The target is a DUF4375 domain-containing protein from Cyanobacteriota. Its site is a mostly helical surface where aromatic and aliphatic side chains lie among charged and polar ones.

Target sequence: MNLTAEKNITFEEAISLTENFINQISQLSEEKKETIVSCLVLSENGARGFFVTYLTSDNAMVDQKSSGIIEGLKTSPEIVSELLVKNIAMSTAMKITHERNENLEMSEKSARVTQRSLNLIQELSMPQIEEKIALLLNTIKEEKGIYQEFLVRWGYDQEQKQSIMDILR

The starting design is a three-helix minibinder of 84 residues: SLRARIARLLSRIRQLIDEADAALAEFARNGDRDPARTRDLRSLRRKLERLYRRVERARDRREVRRARKVYSKLFYIFFYIYGA

A model of the two together, with the target as the first chain:
């Protein structure tokens, strides 16, 4: 089975390829994982399909650390850093939304997405992530900055913004 | 109750469909500068409509739980199309 993504991959194709990747993950060498992930995150569509599928997966194997996946993600540092930082904001905010709606199962799934993103950030140690975290935190604090449109679009309230700051400090 | 669980999930799916429609209208007003996102959003909307009909026909709590998991995934898909 060919698990290597093409440059023109669609978002839907990236989701499917990532599902297949996860299903075979225990059988892949770290070198092969690196190749597959680097091709996936080469484009915006590939990276978006990878992260939505990988971070929300019910397959516990995604929680095992992999040098191949980490090195693959590092090949597209701007795309990867932007998506991870925005994802932490979203999944942290959604945890609170689900709690308010008494959807405890979904709240725990959102918390899992946050934890997976934090684990990746720690392992990646990329300066682009540190820069974007600082910009996001400053935007929340000053109510202006490059993430202001993002925060307004999603309607995060003060409790959600505080939780985002707490998670990222 | 089963009826209450169905009603709540239907309401959440309807809300997300409405958000997808609002996003599509926004993209149209702005000249559809990213047609791939528009196509992905239309595909998501179709999946949400199918999920809505599936929840309308749910006969037990197990079917509702499975549909809720699908809804959660589709919400993250919406975020990655529209918000990321």
């Amino acid at each position: 089975m060919n698990l290597t993504a093409e440059k023109n991959i669609t978002f839907e194709e990236a989701i499917s390829l990532t599902e297949n990747f996860i299903n075979q993950i225990s059988q892949l060498s770290e070198e092969k994982k690196e190749t597959i992930v680097s091709c996936l995150v080469l484009s915006e569509n590939g990276a978006r399909g990878f992260f939505v599928t990988y971070l929300t997966s019910d397959n516990a194997m995604v929680d095992q650390k992999s040098s191949g996946i980490i090195e693959g993600l590092k090949t597209s540092p701007e795309i990867v850093s932007e998506l991870l930082v925005k994802n932490i904001a979203m999944s942290t905010a959604m945890k609170i939304t689900h709690e308010r709606n008494e959807n405890l199962e979904m709240s725990e799934k959102s918390a899992r997405v946050t934890q997976r993103s934090l684990n990746l950030i720690q392992e990646l140690s990329m300066p682009q992530i540190e820069e974007k975290i600082a910009l996001l935190l400053n935007t929340i604090k000053e109510e202006k900055g490059i993430y202001q449109e993002f925060l307004v679009r999603w309607g995060y309230d003060q409790e959600q913004k505080q939780s985002i700051m707490d998670i990222l400090r | 109750s089963l009826r209450a669980r169905i009603a709540r999930l239907l309401s959440r799916i309807r809300q997300l469909i409405d958000e997808a429609d609002a996003a599509l209208a926004e993209f149209a007003r702005n000249g559809d500068r990213d047609p791939a996102r528009t196509r992905d959003l239309r595909s998501l909307r179709r999946k949400l409509e199918r999920l809505y009909r599936r929840v309308e026909r749910a006969r037990d709590r197990r079917e509702v739980r499975r549909a809720r998991k699908v809804y959660s995934k589709l919400f993250y898909i919406f975020f990655y199309i529209y918000g990321a």

Every verdict on binding here comes from a prediction, and the structures too are computed rather than measured. Each variant makes its substitutions in the current lead, the best binder design so far.

Binder Arg37, in helix 2, lies near the similarly charged target Arg153. What does Arg37→Glu do?

The variant is expected to be a weaker binder, so the starting design stays. Glu37 forms a salt bridge with target Arg48, while binder Tyr82 loses its packing against target Trp154. The new charge pair may not repay that disturbance.

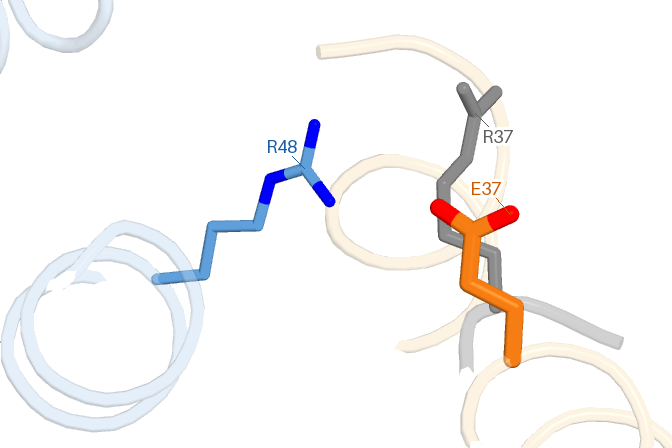
Arg37→Glu beside target Arg48, with the old side chain gray, the new one orange and target residues blue. Each close-up shows one of several predicted models, with close polar atoms joined by dashes; the text follows the consensus of the predictions, so the two can differ.

In helix 3, binder Arg68 rests against target Met106. How does Arg68→Thr fare?

Predicted binding is about the same, and Arg68 stays. Threonine only grazes target Glu105 and Met106, which suggests that the long side chain's packing contributes little.

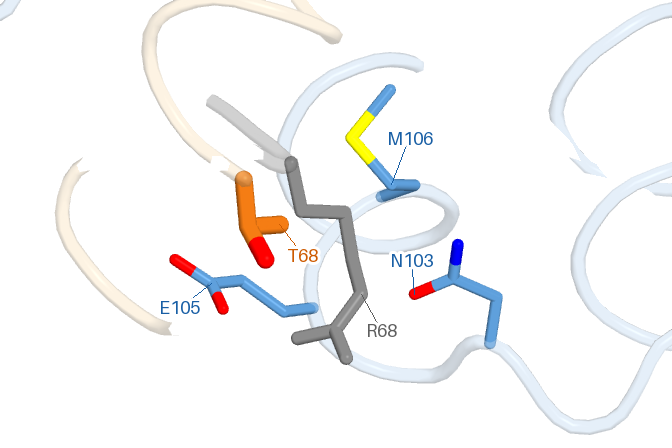
Arg68→Thr with target Asn103, Glu105 and Met106.

Binder Asp40 in helix 2 touches target Phe11, and binder Ile77 in helix 3 touches target Phe11 and Ile15. What follows from Asp40→Asn with Ile77→Asp?

A far weaker binder is expected, and the pair is dropped. The variant cannot be placed reliably on the target. Putting a carboxylate against hydrophobic residues at position 77 is a plausible cause, though neither substitution is tested alone.

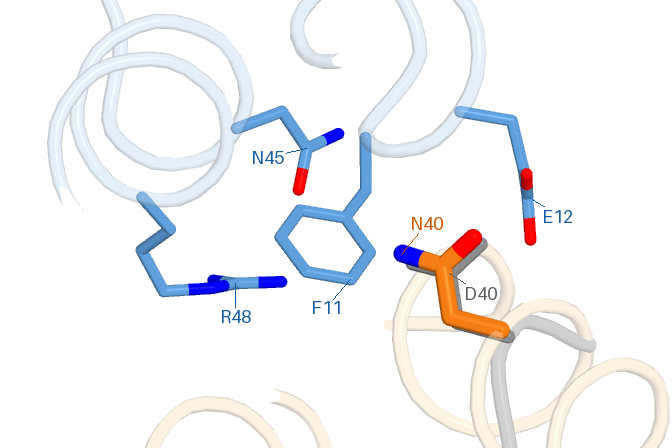
Asp40→Asn, laid onto the earlier design's pose, with target Phe11, Glu12, Asn45 and Arg48.

Ala84, in the binder's terminal loop, makes a backbone hydrogen bond to target Lys86. What is the effect of Ala84→Leu?

This variant is expected to be a far stronger binder and becomes the current lead. Leu84 packs against target Lys86, Met90 and Phe150, probably covering nonpolar surface that alanine is too short to reach. Binder Phe79 gives up its own contacts with Lys86 and Phe150. Farther away, binder Arg12 meets target Asn103, binder Phe75 meets target His98, and binder Arg68 trades target Met106 for a salt bridge with Glu105.

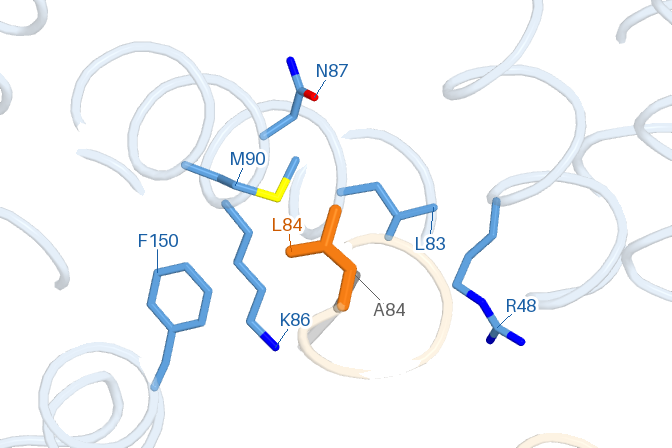
Ala84→Leu with target Lys86, Asn87, Met90 and Phe150.

Binder Tyr76, in helix 3, contacts target Thr56, Met90, Met94, Met106 and Val113 and hydrogen-bonds to Ser110. How does Tyr76→Trp compare?

It is expected to bind about as well, leaving the current lead unchanged. Tryptophan lies against target Thr56, Ser91, Met94, Ser110 and Val113 without the hydrogen bond. The pocket seems to accept a larger ring without rewarding it.

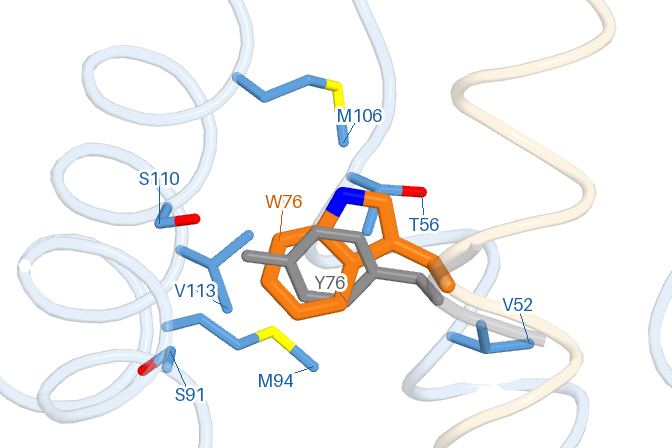
Tyr76→Trp among target Thr56, Ser91, Met94, Ser110 and Val113.

Tyr76 thus keeps those contacts, while binder Gly83, at the end of helix 3, only brushes target Phe150 and Trp154. What comes of Tyr76→Phe with Gly83→Val?

The prediction is a stronger binder, and both substitutions join Leu84 in the current lead. Phe76 sits among target Thr56, Met94, Met106, Lys109, Ser110 and Val113, and Val83 packs against target Phe150. The tyrosine hydroxyl appears dispensable and valine adds nonpolar contact, but the gain cannot be assigned to either alone.

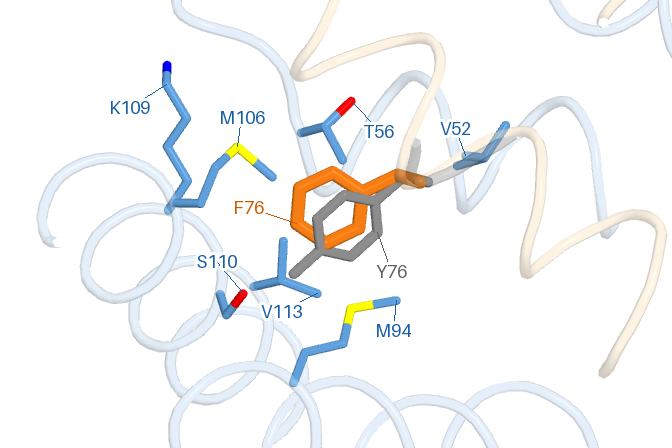
Tyr76→Phe among target Thr56, Met94, Met106, Lys109, Ser110 and Val113.

Binder Asp40 touches target Phe11 near the like charge of Glu12. Binder Tyr80, in helix 3, contacts target Phe11, Arg48, Phe51, Val52 and Met90, with a hydrogen bond to Asn87 and a backbone one to Arg48. What happens with Asp40→Met and Tyr80→Ile?

The result is expected to be a far weaker binder and is set aside. Met40 still touches Phe11, but Ile80 keeps only the packing with Phe11, Arg48 and Val52. Binder Ile77 loses target Val52, binder Leu84 loses target Phe150, and binder Tyr82 loses its backbone hydrogen bond to target Arg153. A branched side chain may fill the ring's space poorly, although Met40 could share the blame.

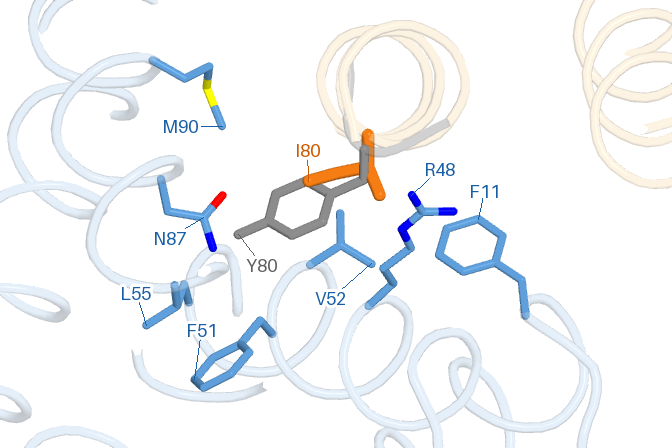
Tyr80→Ile with target Phe11, Arg48, Phe51, Val52, Asn87 and Met90.

Binder Ile77 lies against target Phe11, Ile15 and Val52, next to the pocket holding Tyr80. Where do Ile77→His and Tyr80→Phe leave the design?

Expected binding hardly moves, and neither is adopted. Both new residues keep their predecessors' packing partners, though Phe80 lacks the hydrogen bonds. Binder Val83 gains target Met90 as binder Leu84 loses target Phe150. The ring at position 80 may matter more than its hydroxyl.

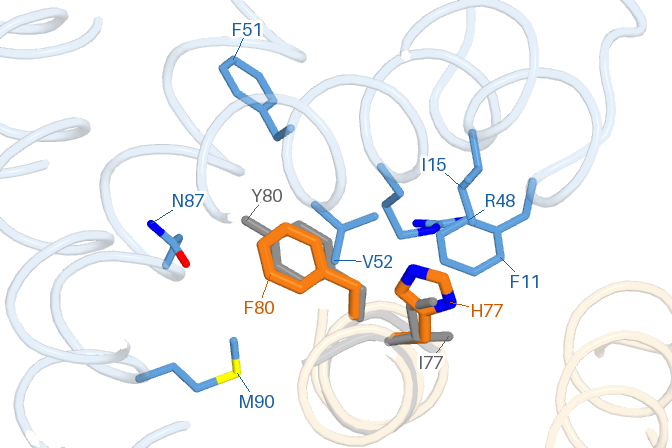
Tyr80→Phe and Ile77→His with target Phe11, Ile15, Arg48, Phe51, Val52 and Met90.

With binder Tyr80 seated among target Phe11, Arg48, Phe51, Val52 and Met90, what does Tyr80→Lys do by itself?

It is expected to make a far weaker binder, so tyrosine stays. No dependable bound arrangement emerges. Lysine removes the ring and would bring positive charge into a largely nonpolar pocket beside Arg48, and either could explain the loss.

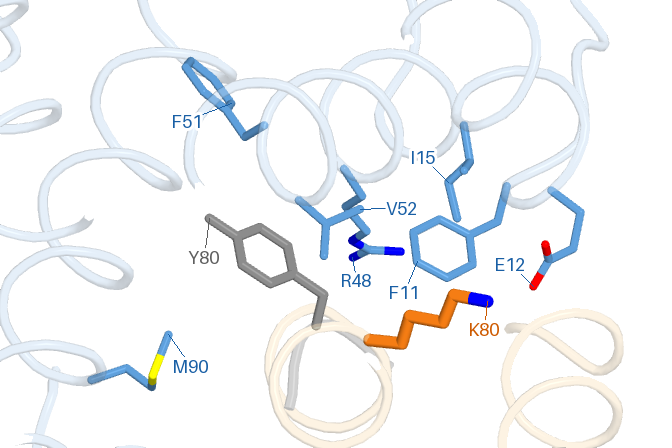
Tyr80→Lys with target Phe11, Arg48, Phe51, Val52 and Met90.

Binder Arg42, in helix 2, has no lasting contact with the target. How does Arg42→Lys turn out?

The variant is expected to be a comparable binder, and the current lead stands. Lysine keeps the charge and likewise makes no stable contact, so the interface probably feels little difference.

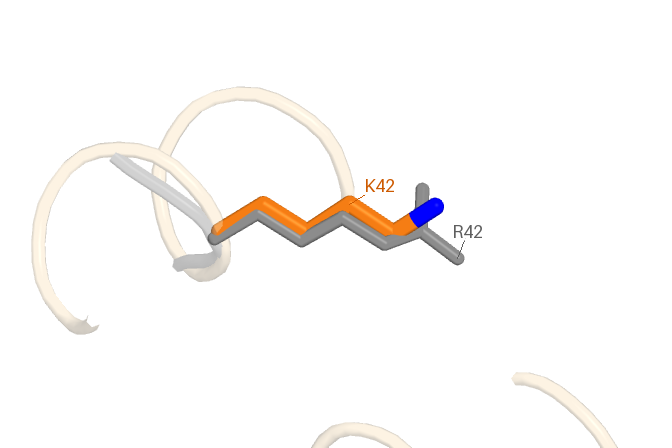
Arg42→Lys, with no target residue near enough to draw.

Neither binder Arg14 in helix 1 nor binder Leu48 in helix 2 consistently touches the target. What about Arg14→Gln with Leu48→Ala?

Predicted binding stays roughly level, and the pair is not kept. The new residues also lack regular target contacts, which likely explains the tolerance.

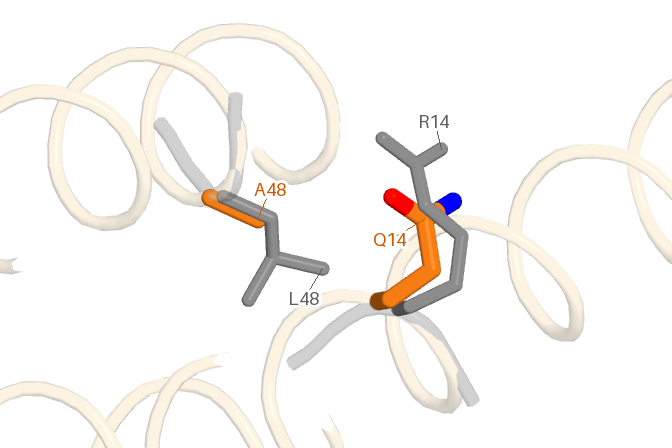
Arg14→Gln and Leu48→Ala, with no target residue near enough to draw.

Binder Lys69, in helix 3, skims target Asp58, while Tyr80 occupies its pocket and hydrogen-bonds to target Arg48 and Asn87. What results from Lys69→Leu with Tyr80→His?

A binder of similar strength is expected, so the current lead holds. Leu69 lightly touches target Glu105 and Lys109. His80 keeps both hydrogen bonds and packs against target Phe11, Arg48 and Val52, while binder Leu84 exchanges target Asn87 for Leu83. Isoleucine had the same packing partners at position 80, so histidine's flat ring and hydrogen bonds may make the difference.

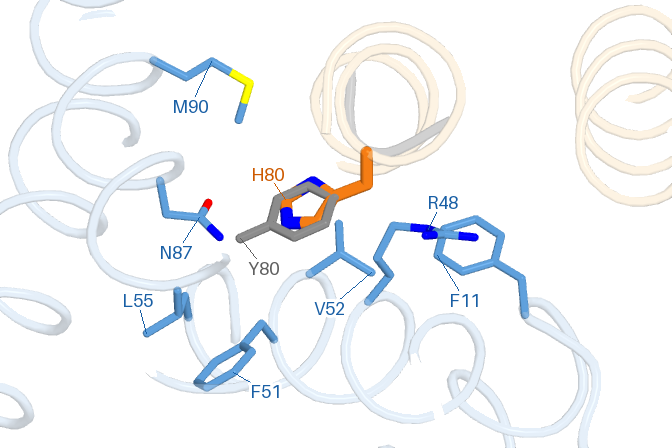
Tyr80→His with target Phe11, Arg48, Val52 and Asn87.

In helix 3, binder Lys73 leans on target Thr56, and binder Phe79 on target Met90, Met94 and Trp154. How do Lys73→Ser and Phe79→Leu fare together?

They are expected to leave binding much as it is and are not carried forward. Ser73 has no persistent contact, but Leu79 keeps the phenylalanine's partners, apparently standing in for it. Binder Val83 gains target Met90, while binder Phe76 and Ile77 lose target Met94 and Val52, respectively.

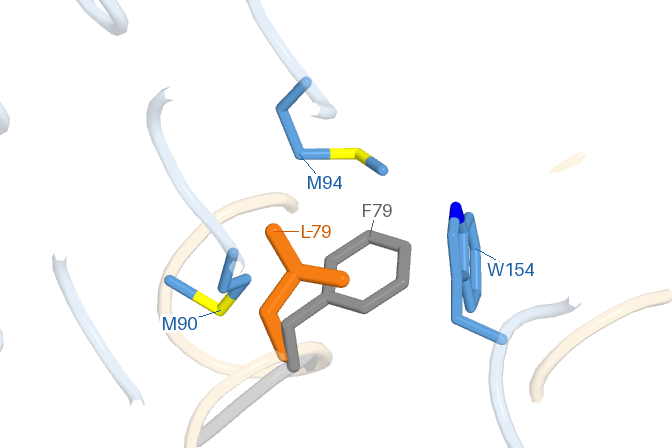
Phe79→Leu with target Met90, Met94 and Trp154.

Binder Arg12, in helix 1, touches target Asn103, and Tyr80 has its ring against target Phe11, Arg48, Phe51, Val52 and Met90. What do Arg12→Met and Tyr80→Asp produce?

This variant is expected to be a weaker binder and is discarded. Met12 scarcely reaches Asn103. Asp80 touches Phe11, Arg48 and Val52 and forms a salt bridge with Arg48, while binder Leu84 loses target Asn87. The bridge may partly offset the missing ring, but the effect of Met12 cannot be separated.

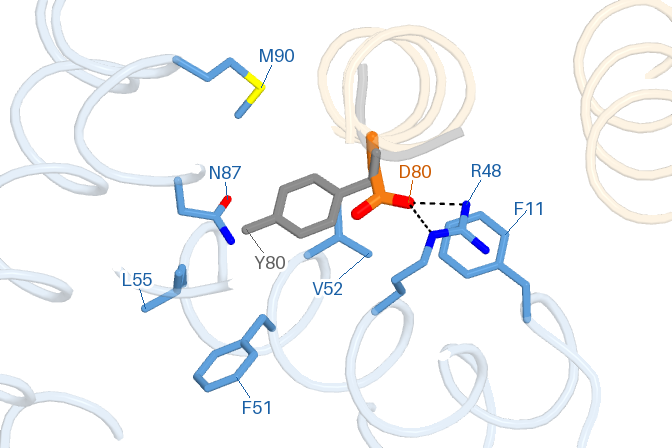
Tyr80→Asp with target Phe11, Arg48, Phe51 and Val52.

Binder Phe79 still rests on target Met90, Met94 and Trp154. What does Phe79→Leu do alone?

Neither a stronger nor a weaker binder is expected, and Phe79 remains. Leucine reaches the same residues, although binder Phe76 loses target Met94. Hydrophobic bulk seems sufficient here without aromaticity.

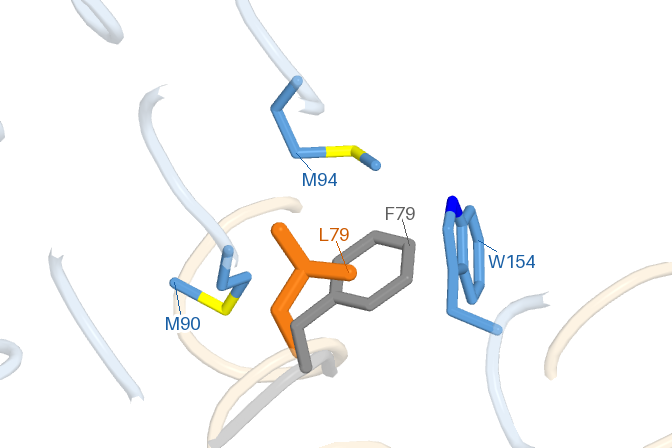
Phe79→Leu beside target Met90, Met94 and Trp154.

The best design overall carries Tyr76→Phe, Gly83→Val and Ala84→Leu. Its interface is confidently modelled, and it is expected to be a far stronger binder than the start.

Final sequence: SLRARIARLLSRIRQLIDEADAALAEFARNGDRDPARTRDLRSLRRKLERLYRRVERARDRREVRRARKVYSKLFFIFFYIYVL

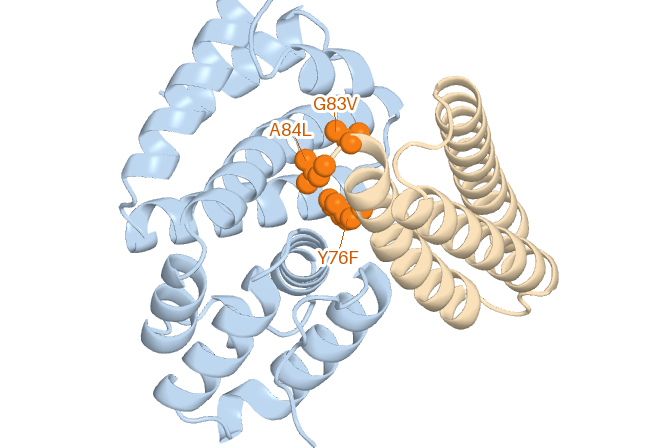
The final complex, with the target pale blue, the binder pale orange and side chains that differ from the start as orange spheres.

The predictions favor an interface carried by the binder's third helix and terminal residue. The clearest gain comes from leucine at position 84, against target Lys86, Met90 and Phe150. Binder Phe76 and Val83 help as a pair, and position 76 accommodates each aromatic residue tried. Position 80, facing target Phe11, Arg48 and Val52, appears to need a ring: tyrosine, or phenylalanine or histidine in the combinations tested. Position 79 accepts phenylalanine or leucine, and position 77 accepts isoleucine or, alongside Phe80, histidine.

The predictions disfavor lysine at binder position 80 and glutamate at 37. On the evidence of paired substitutions, they also disfavor isoleucine or aspartate at 80 and aspartate at 77. Both variants that gain a salt bridge to target Arg48 are expected to be weaker binders, so well-fitted nonpolar packing looks more promising here than added charge pairs.